User: How does this 91-residue minibinder sit on its target, a UmuC domain-containing protein?

Target: MGLVDFSCFPRRSVLCVDAKSFFASVEAVRRGLDPLEAYIAVVSDARRAGAVVLASSPRVKSEYNIKTGNRLFEIPKRSPIMVVEPNKGQ

Starting design: SLIHRFVAKGRTSDGETVEGELKISEEDARKVTVEEVVRVIAKNYKKLLKRRGLKVGPPEVRKLSDTRFEVTTIDEKGNPFIMNITEEVIN

The two are predicted to dock like this:
């Protein structure tokens, strides 16, 4: 999933939503948090150290270099990062 | 295969417009709600306004219909900034 940019016209701005953080942004919204400030990593299985990080919030990506493809055991245990599972929009 | 397309149109300062599009596969759309997607878009609108030098409050989202939403925020001077978001399902 990714952004599809409109043709830029003079005096127009393009709104961008980062595809790699999108699901972390959704998880932040679900919890009443600001997706751009929250520390959230979405993992496949929070009970398994080898679980794959599926998405990370912008703060997690920039401050901890944890992004899609990283493993749960790479997340510092003494960090503010909230580790969540995708709870499907059931 | 179906695609959920969100089209956003609004304004920034001095009459400048902002437009955006977000396409979500049917599979991914089943994992989220429309309101959640709209709120993610609204937060990015605030970020864009901040990059244009505006200090705005938290965006407010108003549902106009099942597929249409209005996002409003207000700067320090009381000037409103409005964005309309429409969802459609396309093939």
């Amino acid at each position: 999933m990714g952004l599809v940019d409109f043709s830029c016209f003079p005096r127009r701005s393009v709104l961008c939503v980062d595809a790699k953080s999108f699901f972390a942004s959704v998880e932040a919204v679900r919890r009443g948090l600001d997706p751009l400030e929250a520390y959230i990593a979405v993992v496949s299985d929070a009970r398994r150290a080898g679980a794959v990080v599926l998405a990370s919030s912008p703060r997690v990506k920039s401050e901890y270099n944890i992004k899609t493809g990283n493993r749960l055991f790479e997340i510092p245990k003494r960090s503010p990062i909230m580790v969540v599972e995708p709870n499907k929009g059931q | 295969s179906l695609i959920h397309r969100f089209v956003a149109k609004g304004r920034t300062s001095d009459g400048e417009t902002v437009e955006g599009e977000l396409k979500i596969s049917e599979e991914d759309a089943r994992k989220v709600t429309v309101e959640e997607v709209v709120r993610v878009i609204a937060k990015n609108y605030k970020k864009l306004l901040k990059r244009r030098g505006l200090k705005v409050g938290p965006p407010e989202v108003r549902k106009l219909s099942d597929t249409r939403f209005e996002v409003t925020t207000i700067d320090e001077k009381g000037n409103p900034f409005i964005m309309n978001i429409t969802e459609e399902v396309i093939n």

Model: The binder's second strand pairs with the target's backbone at R11, S13 and L15. Binder L22, I24, V32 and V37 gather around target F22 and F23, while the binder's second helix runs along target V26, V29 and R30 to the loop holding P35 and L36. All structures and binding effects here are predictions, so experiments might show otherwise.

User: What does E19F do?

Model: Predicted affinity is about the same. This strand position loses its salt bridge to target R12 but keeps its backbone hydrogen bonds to target S13 and L15, which suggests that the pairing matters more than the charge.

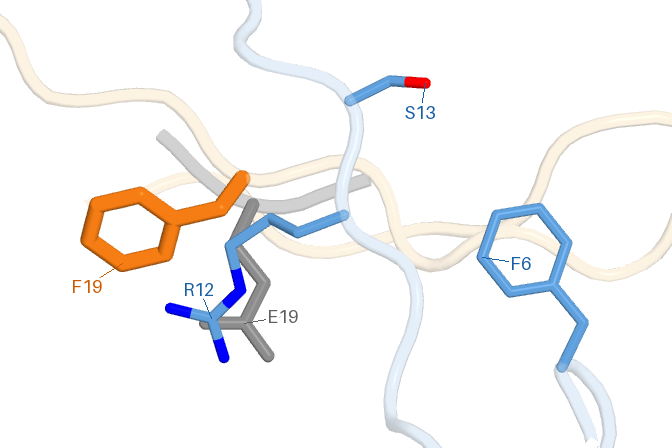
E19F, with the old side chain in gray, the new one in orange, and target F6, R12 and S13 in blue. These views use one predicted model apiece and draw its polar contacts as dashes; only those that persist from model to model count as bonds in the text.

User: And E21I, along the same strand?

Model: It is predicted to be tolerated, with no gain. The glutamate only grazes target L3, whereas isoleucine lies against target S7 and makes a backbone hydrogen bond to it. Other contacts appear near the target's N-terminus, to no evident benefit.

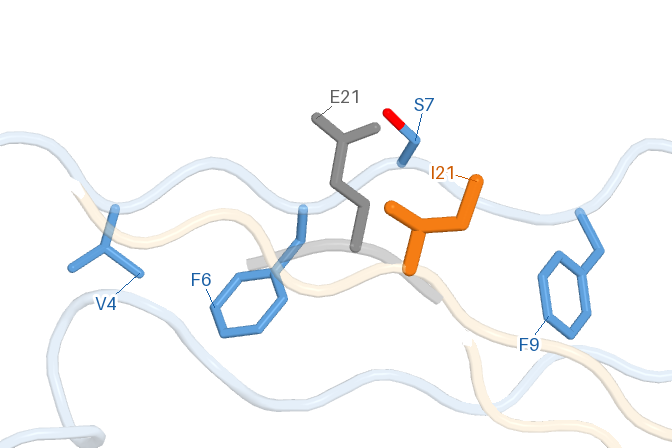
E21I beside target V4, F6, S7 and F9.

User: What about E21Q?

Model: The edit is computed to be neutral. Glutamine makes no lasting contact with the target, but the glutamate has little to lose. The starting design remains the best design so far.

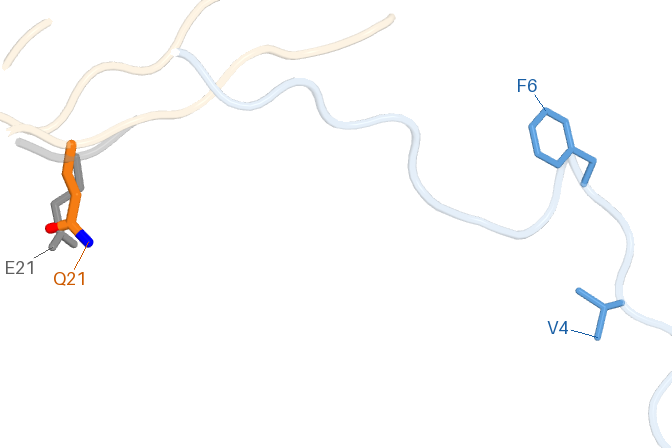
E21Q with target V4 and F6.

User: How does I24L fare?

Model: Predicted affinity is higher, and this mutant becomes the best design so far. Both side chains reach from the second strand to target F22, so the contacts alone do not explain the gain. Leucine branches farther from the backbone and may fit the ring better.

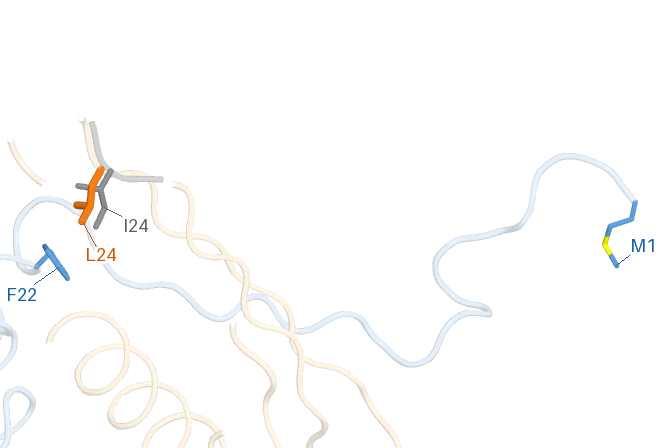
I24L with target M1 and F22.

User: With L24 in place, what does L48F do?

Model: It leaves predicted affinity essentially unchanged. On the second helix, leucine touches target L15, while phenylalanine meets target S13 instead, apparently an even trade. L48 stays.

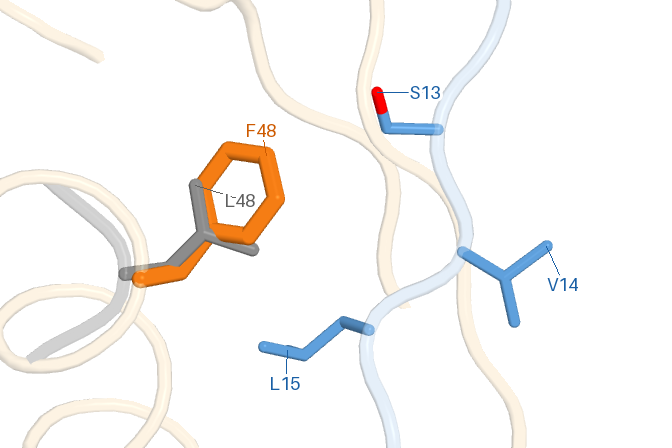
L48F beside target S13, V14 and L15.

User: And R52L, a turn farther on?

Model: It is predicted to be tolerated, and is not carried forward. The arginine's hydrogen bond to target S13 disappears and leucine finds no stable partner, so that bond seems dispensable.

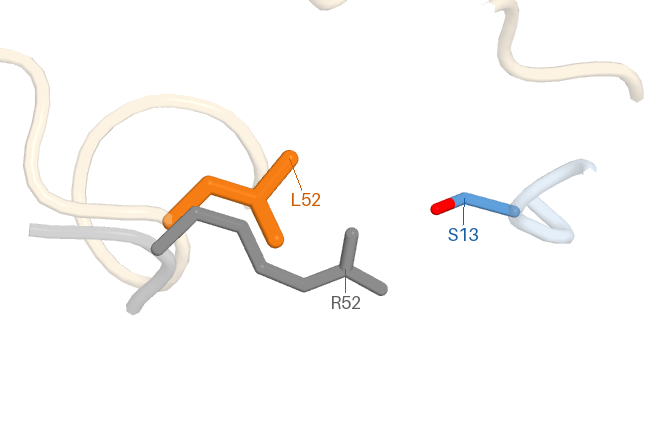
R52L with target S13.

User: What happens with E36W?

Model: It is predicted to be severely damaging. The glutamate, on the second helix, rests against target R30 and forms a salt bridge with it. The mutant cannot be placed reliably on the target, so lost charge and added bulk are only plausible causes.

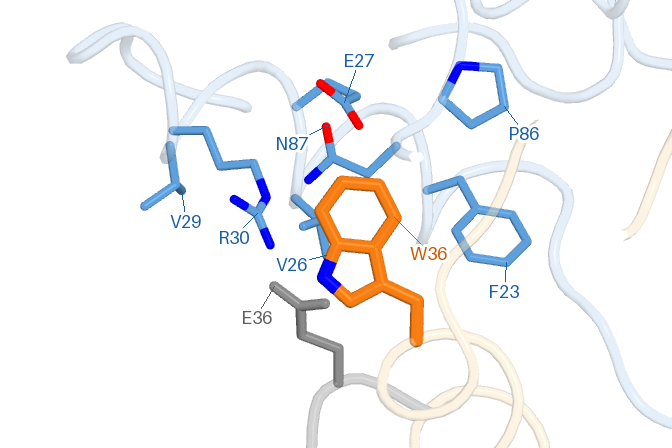
E36W among target F23, V26, E27, V29 and R30.

User: What about L24F?

Model: Predicted affinity is far lower. Leucine sits against target F22, but with phenylalanine the binding arrangement becomes uncertain. A second ring may be too large for this space.

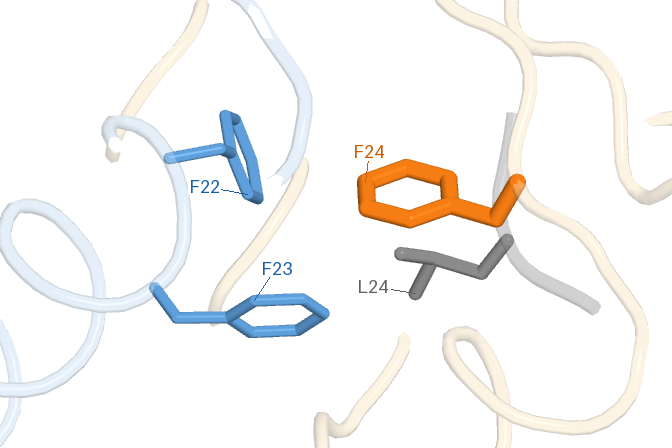
L24F with target F22 and F23.

User: And the smaller side chain of L24V?

Model: That edit is computed to be unfavorable, so L24 stays. Valine still reaches target F22, but it is shorter and, like isoleucine, branches next to the backbone, which probably gives a poorer fit.

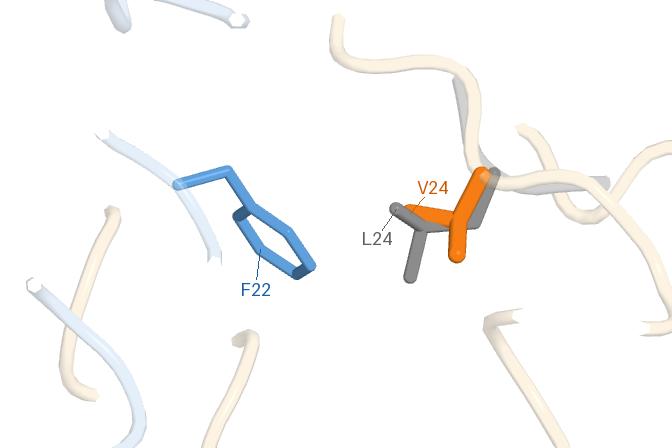
L24V beside target F22.

User: What does K47H do?

Model: It is predicted to be strongly advantageous, making I24L+K47H the best design so far. From the second helix, lysine touches only target L36. Histidine nestles against target D34, L36 and E37 and hydrogen-bonds to D34, while binder V40 gains contact with target V29. A compact polar ring likely suits a loop that mixes acidic and hydrophobic side chains.

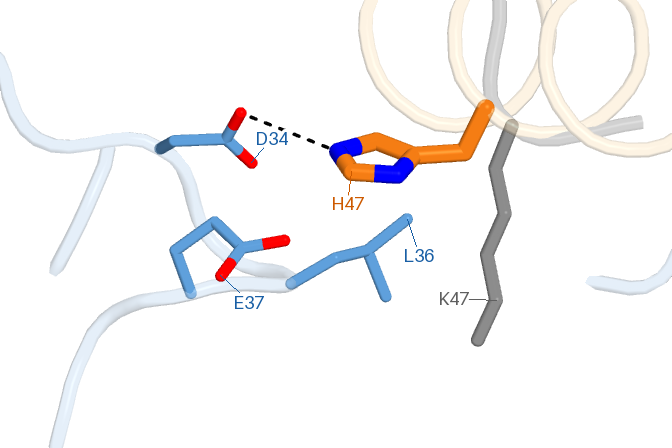
K47H with target D34, L36 and E37.

User: On that background, how does G20I fare?

Model: Predicted affinity is lower. The strand's glycine only brushes target L15, and isoleucine does little more against target L15 and V17. The binder shifts, gaining a backbone hydrogen bond to target L15 but losing contacts that include binder H47 against target D34 and binder N44 against target V17. The added bulk seems to force a poorer seating.

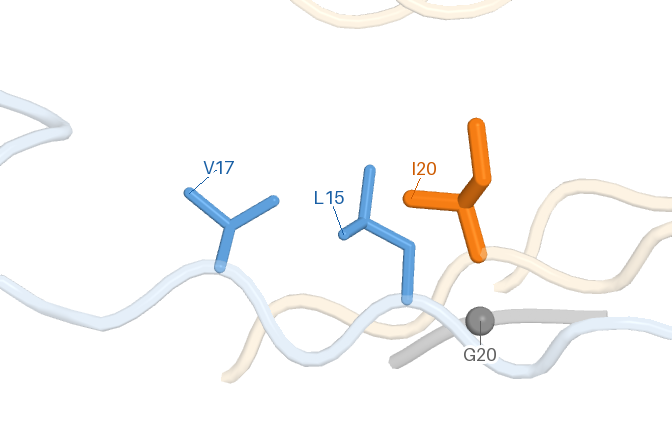
G20I beside target L15 and V17.

User: What does L24V do now that H47 is present?

Model: It is again computed to be unfavorable. Valine keeps the contact with target F22, and binder L22 picks up target V17, but binder V40 loses touch with F22. The preference for leucine holds in both backgrounds.

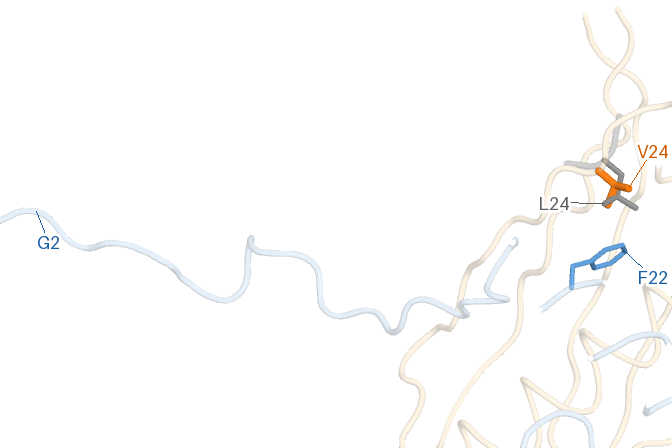
L24V with target G2 and F22.

User: And a different ring, H47F?

Model: This is predicted to be highly damaging. Phenylalanine keeps none of histidine's contacts with target D34, L36 and E37, and contacts with target S13 and V26 are lost elsewhere. Its ring cannot make the same hydrogen bond, which suggests that aromatic shape alone is insufficient.

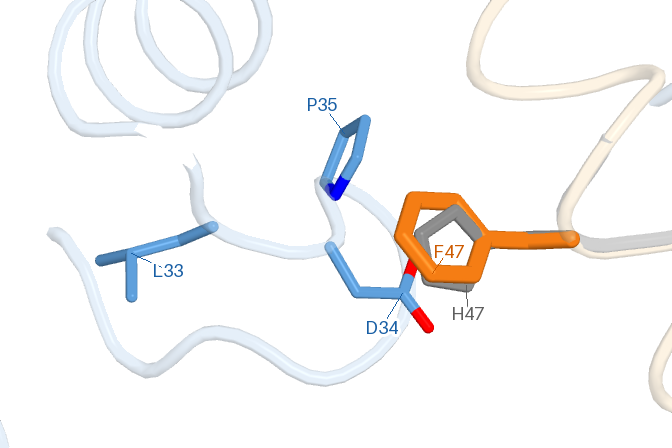
H47F, with the old binder laid onto the new pose, near target L33, D34 and P35.

User: What about L24Q?

Model: Predicted affinity is lower. Glutamine only skims target F22, where leucine makes steady contact, and binder E36 parts from target V26. A polar amide is probably a poor partner for that hydrophobic ring.

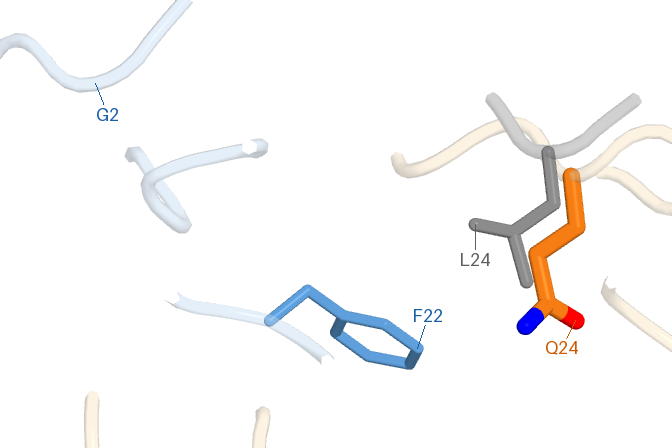
L24Q with target G2 and F22.

User: How does K43Y fare?

Model: It is computed to be favorable and joins the best design so far. Lysine, on the second helix, meets only target P35, whereas tyrosine spans target V29, D34 and P35. Binder E16, E36 and N44 also gain contacts. The broad ring plausibly covers the junction of the target's helix and loop better than a slender lysine does.

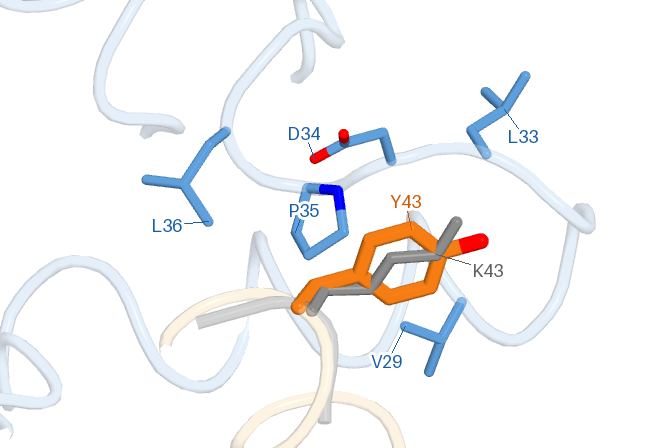
K43Y among target V29, L33, D34, P35 and L36.

User: With Y43 in place, what does E36D do?

Model: It is predicted to be tolerated without improvement, so E36 stays. The shorter aspartate gives up target V29 but retains target V26 and the salt bridge to R30. Set beside E36W, this suggests that a modestly sized acid suits the site.

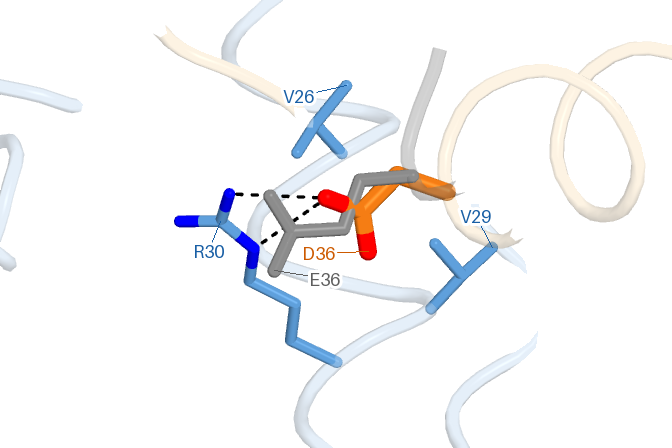
E36D with target V26, V29 and R30.

User: Which design is best overall?

Model: I24L+K43Y+K47H, whose predicted affinity is far higher than that of the starting design. In its confidently modelled interface, binder H47 keeps only its contact with target L36, while target D34 touches binder Y43 and forms a salt bridge with binder K46. The histidine's earlier hydrogen bond may therefore not be its whole contribution.

Final design: SLIHRFVAKGRTSDGETVEGELKLSEEDARKVTVEEVVRVIAYNYKHLLKRRGLKVGPPEVRKLSDTRFEVTTIDEKGNPFIMNITEEVIN

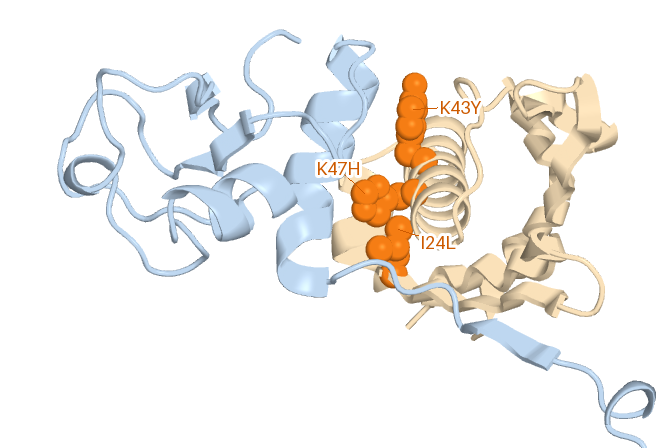
The whole final complex, with the target in pale blue, the binder in pale orange, and side chains that differ from the start as orange spheres.

User: What does this target want from a binder?

Model: The predictions favor a strand paired with the target's backbone from R11 to L15, and a leucine at binder position 24 against target F22. Along the binder's second helix, they favor an acid at 36 facing target R30, tyrosine at 43 over target V29 and P35, and histidine at 47 beside the target's D34 to E37 loop. Binder positions 19, 21, 48 and 52 accept the substitutions tried without benefit. The predictions argue against isoleucine in place of the binder's G20, against aromatic, polar or beta-branched side chains at 24, and against tryptophan at 36 or phenylalanine at 47.